Designing a minibinder against a Lentisphaerota plasmid stabilization protein

Target sequence: MKVLFYAEAVQELRDAASYYKSIYTELGLDFQAEIKTQIHKISENPELSPIRDDMTRRISLARFPYFIIYLLEKDIIWIVAVAHHKRFPDYWKNRI

Starting binder: SLYYELYQKAKKDIDTLEDFGLIKKMSEEEKRKLIEEAIKEAIEEAEKNKNKKKALAQVYAIVQ

Computed backbone of the complex, before any changes:
Amino acid sequence: MKVLFYAEAVQELRDAASYYKSIYTELGLDFQAEIKTQIHKISENPELSPIRDDMTRRISLARFPYFIIYLLEKDIIWIVAVAHHKRFPDYWKNRI
Amino acid sequence: SLYYELYQKAKKDIDTLEDFGLIKKMSEEEKRKLIEEAIKEAIEEAEKNKNKKKALAQVYAIVQ
Repeated sequence: MKVLFYAEAVQELRDAASYYKSIYTELGLDFQAEIKTQIHKISENPELSPIRDDMTRRISLARFPYFIIYLLEKDIIWIVAVAHHKRFPDYWKNRI
Repeated sequence: SLYYELYQKAKKDIDTLEDFGLIKKMSEEEKRKLIEEAIKEAIEEAEKNKNKKKALAQVYAIVQ
């Protein structure tokens, strides 16, 4: 299934990877690898995660305190946000 | 210019996605062609409807 990214989500990916790499390089690479794994998992079974009232779905990373927040629309998966657990809930809702 | 700003933002985002392995590696020429076509399509779509965020996100399309 095709996966497309909101520009804000790409910025969040870039910022998170930069943050973890600033601690040490391998940690940043581990973050990137888990993102890739989770995006692939979403692409294979996008409906595994329950739909919420705002029509979004989410998956948590295993090693990092982030959600991937996405919409399923017309056979396209839209990655809306890569949201740190500690941010205000639903801060990304103005994107949709 | 707006076109230059869109191009530079799209290039940065494509490079990020490539670095994550979320898209295939591309030559700089391949990236330029992709970005130029995607900006053209995004501008046309924005003129037809108000969903600019999704139209611009198509610039960053990922082939799986």

Every structure and outcome here is computed, and none has been confirmed by experiment.

1. Q: In the binder's first helix, Lys12 lies against the target's like-charged Arg14, while Lys53 in its third helix forms a salt bridge with target Glu8. Would Lys12Arg/Lys53Gln make a stronger or weaker binder? A: Neither; predicted binding is comparable, so the starting binder remains the working design. Arg12 keeps a positive charge beside Arg14, and Gln53 gives up the bridge, which suggests that this bridge contributes little.

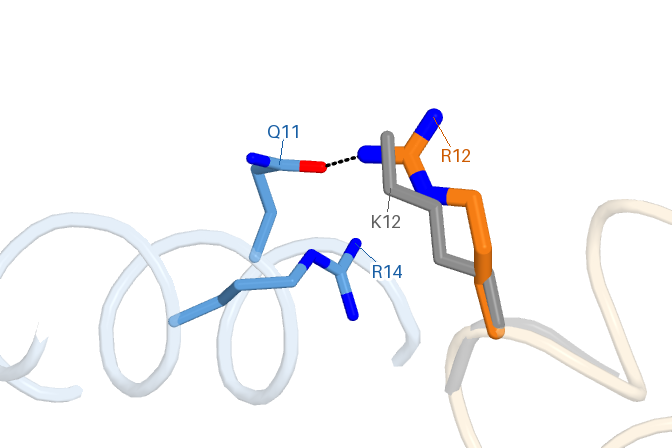
Lys12Arg near target Gln11 and Arg14, with the old side chain gray, the new one orange and target residues blue. Each close-up shows one of several predicted models, with close polar atoms joined by dashes; some don't hold up in repeat predictions, and the text doesn't count them.

2. Q: Binder Lys12 sits by target Arg14, and Arg32, in the binder's second helix, has no steady target contact. Does Lys12Arg/Arg32Glu give a better or worse binder? A: It stays comparable in the prediction, and the pair is left behind. Arg12 behaves like lysine and Glu32 finds no partner, so the charge reversal probably goes unfelt.

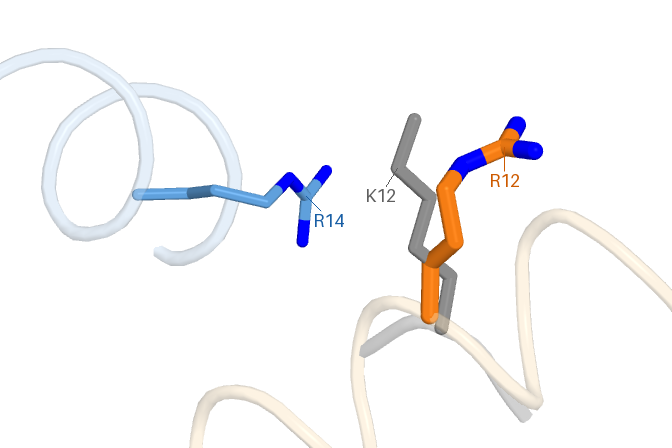
Lys12Arg beside target Arg14.

3. Q: In the first helix, binder Asp19 hydrogen-bonds to target Gln32, and Phe20 nestles among target Leu13, Ala17, Phe31, Gln32 and Ile35. How does binding shift, if at all, with Asp19Asn/Phe20His? A: Predicted binding shifts sharply downward. Asn19 only grazes Gln32, and His20 retains just Leu13 and Gln32. A smaller, more polar ring is likely a poor filling for this mostly hydrophobic pocket, though the lost hydrogen bond may also count.

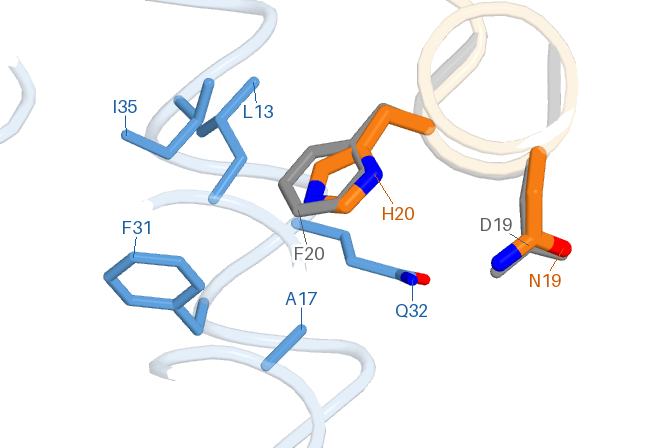
Asp19Asn/Phe20His with target Leu13, Ala17, Phe31, Gln32 and Ile35.

4. Q: Binder Lys54, in the third helix, forms a salt bridge with target Glu73, and Lys12 neighbors target Arg14. Would you call Lys12Arg/Lys54Tyr stronger or weaker? A: Neither; the modelled result is about the same, and the working design stands. Arg12 stays against Arg14, while Tyr54 makes no lasting contact. This bridge also looks dispensable, perhaps because water competes well for exposed charges.

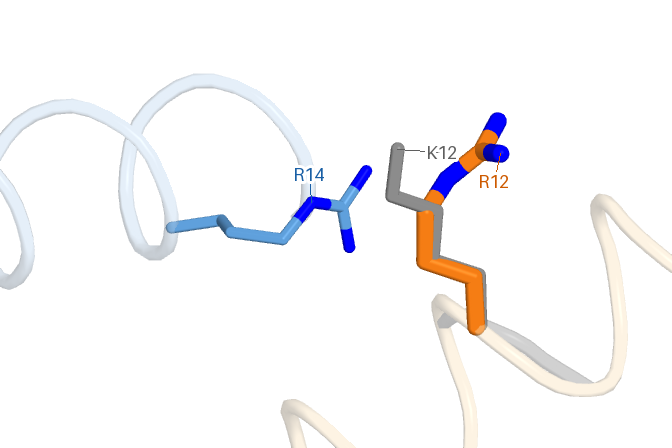
Lys12Arg next to target Arg14.

5. Q: In the loop after the binder's first helix, Gly21 brushes target Lys36, and Leu22 rests on target Phe5, Lys36 and Ile39. Is Gly21Trp/Leu22Trp better or worse? A: Far worse, as predicted. No reliable bound arrangement emerges, so the new contacts are unknown. Glycine allows backbone turns that other residues resist, and adjacent tryptophans may distort or overcrowd this loop.

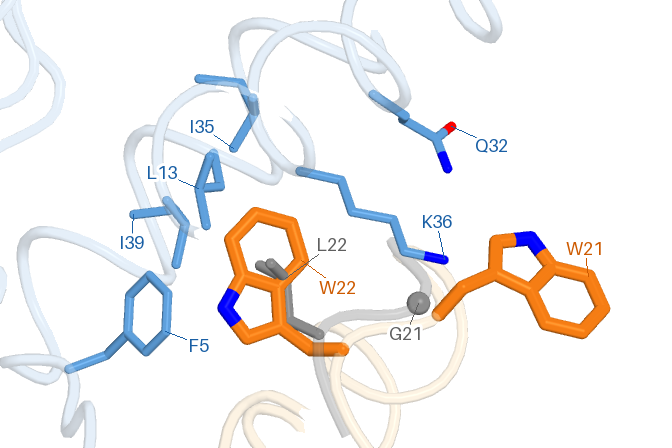
Gly21Trp/Leu22Trp with target Phe5, Ile35, Lys36 and Ile39.

6. Q: In the binder's third helix, Lys53 pairs with target Glu8, and Gln58 has no regular partner. How does binding respond to Lys53Ile/Gln58Phe? A: The prediction hardly moves, and neither substitution is kept. The binder shifts its position, Ile53 loses the salt bridge, and Phe58 only skims target Phe5. A hydrophobic group probably offers little unless it becomes buried.

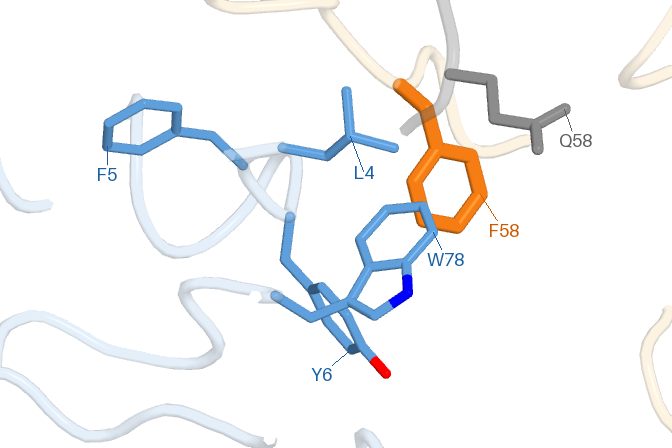
Gln58Phe near target Leu4, Phe5, Tyr6 and Trp78.

7. Q: Binder Thr16, in the first helix, touches target Val10 and Arg14 and hydrogen-bonds to the latter, while Gln58 stands free. Would Thr16Leu/Gln58Tyr be stronger or weaker? A: Weaker, by prediction. Leu16 adds contact with target Leu13 but loses the hydrogen bond, and binder Lys12 slips off Arg14. Tyr58 scarcely reaches target Phe5. A small polar residue may fit better beside the arginine, although the pair cannot be separated.

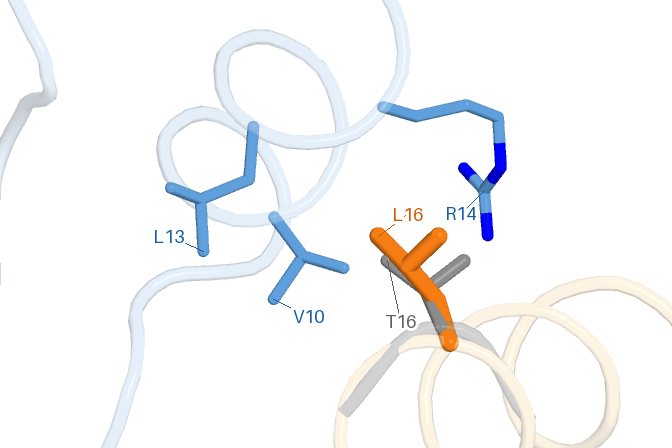
Thr16Leu with target Val10, Leu13 and Arg14.

8. Q: In the binder's first helix, Asp13 touches target Val10 and forms a salt bridge with Arg14, while Leu17 covers target Phe5 and Val10. Does Asp13Ile/Leu17Tyr make a better or worse binder? A: A worse one in the model. Ile13 keeps Val10 without the bridge. Tyr17 stays against Phe5 and hydrogen-bonds to its backbone but leaves Val10, and binder Asp19 loses its bond to target Gln32. Tyrosine may fit this hydrophobic spot less snugly than leucine.

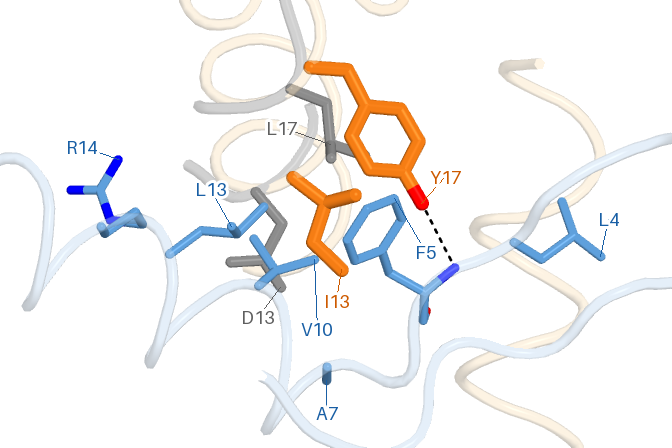
Asp13Ile/Leu17Tyr with target Phe5, Val10 and Arg14.

9. Q: Binder Asp19 bonds to target Gln32, and Phe20 fills the pocket between target Leu13, Ala17, Phe31 and Ile35. What shift comes with Asp19Ser/Phe20Pro? A: A steep drop in predicted binding. Ser19 loses touch with the target, and Pro20 meets only Gln32. Proline cannot reach into the pocket and, lacking a backbone amide hydrogen, may also disturb the end of the helix.

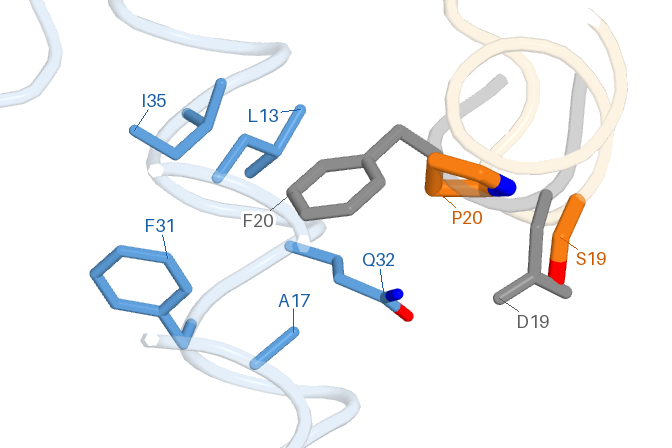
Asp19Ser/Phe20Pro with target Leu13, Ala17, Phe31, Gln32 and Ile35.

10. Q: In the first helix, binder Lys9 is close to the positive target Arg14, and Leu17 lies on target Phe5 and Val10. Would Lys9Leu/Leu17Ser bind more strongly or more weakly? A: Much more weakly, according to the prediction. The complex is too uncertain to read contacts from. Removing a repelling charge should in principle help, so the likelier cause is the small, polar Ser17 leaving a hydrophobic patch uncovered.

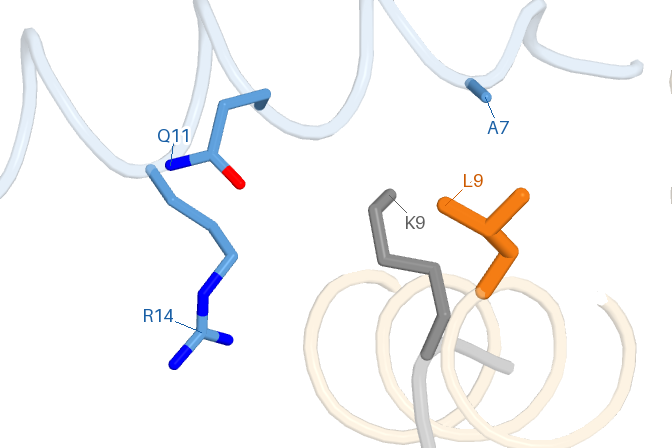
Lys9Leu near target Ala7, Gln11 and Arg14.

11. Q: Binder Phe20 occupies the pocket by target Phe31 and Ile35, and Tyr60, in the third helix, touches target Ala7. Is Phe20Lys/Tyr60Leu a better or worse binder? A: It is predicted to be far worse, with no dependable binding position. Burying a charge among hydrocarbons is costly, which makes Lys20 the main suspect, but the effect of Leu60 is unresolved.

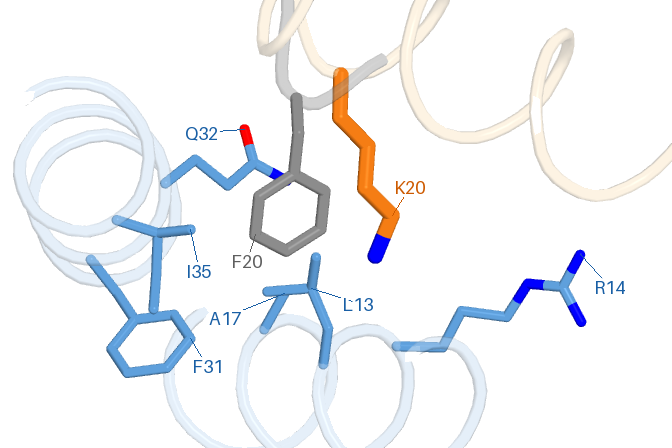
Phe20Lys with target Leu13, Ala17, Phe31 and Ile35.

12. Q: Late in the binder's third helix, Ala61 makes glancing contact with target Lys2 and Leu4, and Ile62 has no steady partner. Does binding shift with Ala61Arg/Ile62Lys? A: Not appreciably in the model, so the working design is unchanged. Arg61 lies against target Trp78, Lys62 stays free, and binder Gln64 engages target Phe5. Arginine often sits well on aromatic rings, but these extra contacts bring no clear gain.

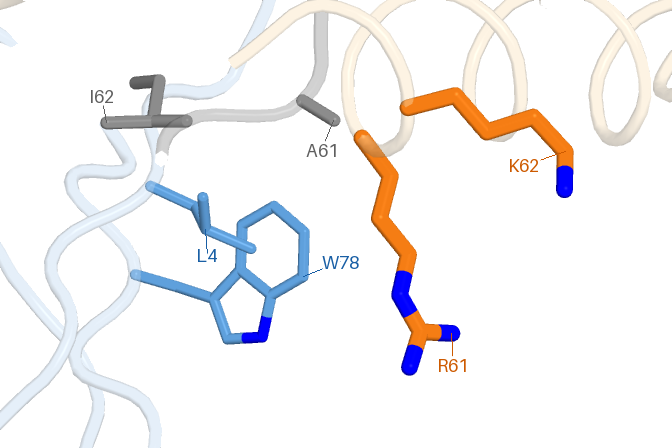
Ala61Arg/Ile62Lys near target Leu4 and Trp78, with the old binder laid onto the new pose.

13. Q: Binder Lys12 leans on target Arg14, and Phe20 spans the pocket from target Leu13 to Phe31. Would you call Lys12Met/Phe20Leu stronger or weaker? A: Far weaker, as computed. Met12 removes the charge repulsion and makes a backbone hydrogen bond with Arg14. However, Leu20 reaches only target Leu13 and Gln32, and binder Asp19 loses its hydrogen bond. Being hydrophobic seems insufficient here; the pocket probably needs phenylalanine's size and flat shape.

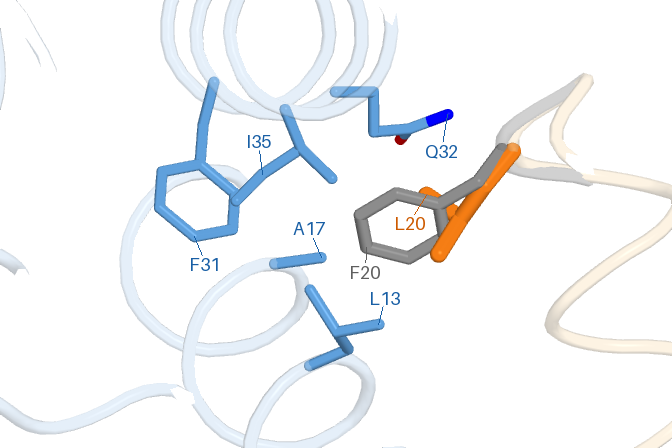
Phe20Leu with target Leu13, Ala17, Phe31, Gln32 and Ile35.

14. Q: Binder Asp13 touches target Val10 and pairs with Arg14, while Ala42, in the second helix, makes no steady target contact. Does Asp13Leu/Ala42Val give a better or worse binder? A: A better one by prediction, and it becomes the working design. Binder Leu13 keeps Val10 but gives up the salt bridge, and Val42 stays off the interface. Binder Gln64 now rests on target Phe5 and bonds to its backbone. Leucine plausibly suits Val10 and favors a helix more than aspartate does, though Val42 could help through the binder's own fold.

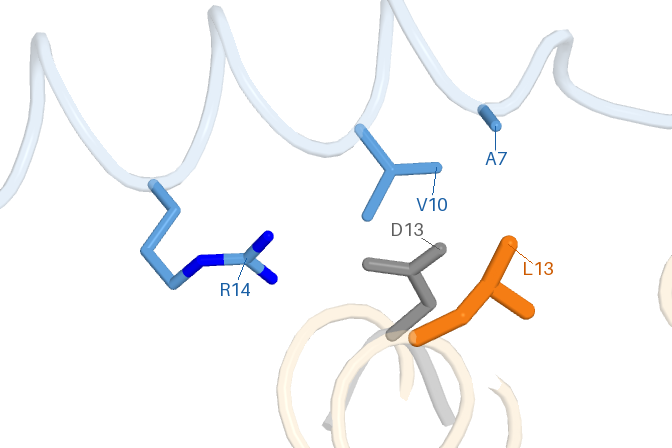
Asp13Leu with target Ala7, Val10 and Arg14.

15. Q: In the new working design, loop residue Leu22 touches target Phe5 and Ile39, and Lys52 in the third helix has no target partner. How does Leu22Phe/Lys52Pro shift binding? A: Downward, in the prediction. Phe22 adds target Ile35 and Lys36, and Pro52 contacts nothing. Binder Thr16 loses its hydrogen bond to target Arg14, and Gln64 no longer lies against Phe5. The ring's wider reach does not explain the decline; proline may be unsettling the third helix.

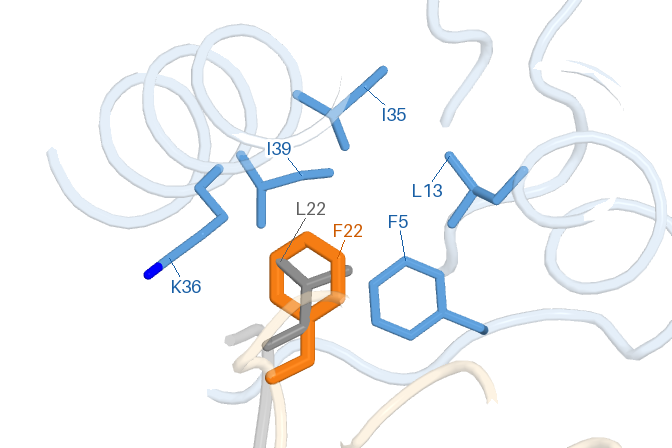
Leu22Phe with target Phe5, Ile35, Lys36 and Ile39.

16. Q: Binder Leu22 meets target Phe5 and Ile39, while the terminal Gln64 touches target Leu4 and Phe5 and bonds to the Phe5 backbone. Would Leu22Met/Gln64Phe be stronger or weaker? A: Much weaker in the model. Met22 keeps leucine's partners and adds target Ile35, but Phe64 comes away from the target. Binder Tyr60 also leaves target Ala7, and Thr16 loses its hydrogen bond. The exposed edge of this strand may need a polar partner to hold the binder's tail.

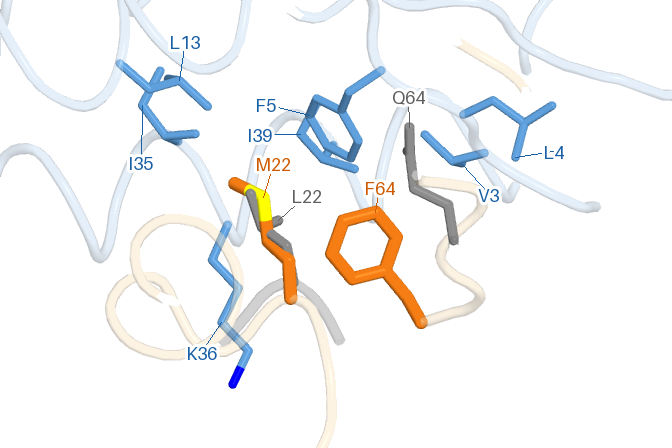
Leu22Met/Gln64Phe with target Leu4, Phe5, Ile35 and Ile39.

17. Q: Binder Leu17 covers target Phe5 and Val10, and Phe20 sits in the pocket by target Ala17 and Ile35. Is Leu17Phe/Phe20Val better or worse? A: Far worse, as modelled, and no trustworthy complex forms. Valine is probably too short for the pocket, and a ring one turn earlier does not make up for it and may itself fit badly.

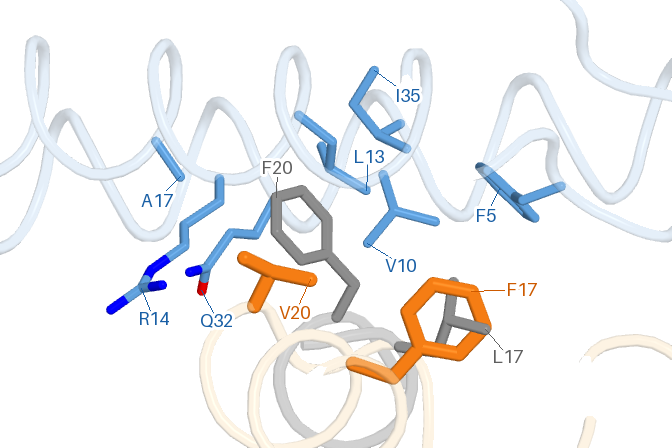
Leu17Phe/Phe20Val with target Phe5, Val10, Leu13, Ala17 and Ile35.

18. Q: Binder Leu22 touches target Phe5 and Ile39, and Tyr60 touches target Ala7. How does binding shift with Leu22Phe/Tyr60Phe? A: Predicted binding shifts upward, and both substitutions join the working design. Phe22 again adds target Ile35 and Lys36, while Phe60 spreads over target Phe5, Tyr6, Ala7 and Val10. Without a hydroxyl, that ring may settle more easily into the hydrophobic surface. The gain comes despite losing binder Thr16's hydrogen bond to target Arg14 and a salt bridge from Asp19 to target Lys21. The contrast with round 15 suggests that Phe60 helps, Pro52 hurts, or both.

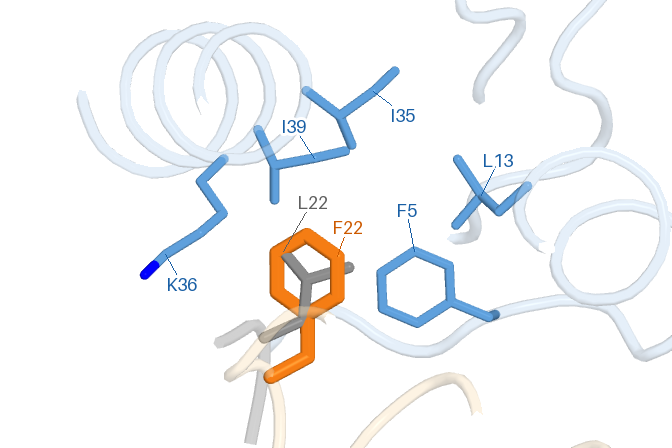
Leu22Phe against target Phe5, Ile35, Lys36 and Ile39.

The best design carries Asp13Leu/Leu22Phe/Ala42Val/Tyr60Phe. It is predicted to bind far better than the starting binder, with a confidently modelled interface.

Final binder: SLYYELYQKAKKLIDTLEDFGFIKKMSEEEKRKLIEEAIKEVIEEAEKNKNKKKALAQVFAIVQ

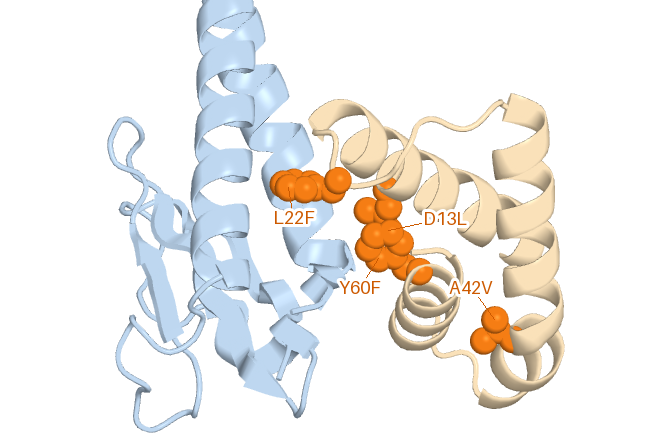
The final complex, with the target pale blue, the binder pale orange and side chains that differ from the start as orange spheres.

For this target, the predictions favor close hydrophobic coverage. Keep binder Phe20 in the pocket formed by target Leu13, Ala17, Phe31, Gln32 and Ile35, since every variant replacing it fares far worse. They favor leucines at binder positions 13 and 17 over target Val10, phenylalanine at 22 against target Phe5, Ile35 and Ile39, and phenylalanine at 60 across target Phe5 through Ala7. These preferences all come from paired substitutions, so individual credit is uncertain.

Around that core, the predictions favor keeping binder Thr16 beside target Arg14, Asp19 bonded to target Gln32, and Gln64 bonded to the target Phe5 backbone. Salt bridges from binder positions 13, 53 and 54 appear expendable. The choices to avoid are smaller or charged residues at binder position 20, serine or aromatic rings at 17, paired tryptophans in the loop, phenylalanine at 64, and probably proline in the helices.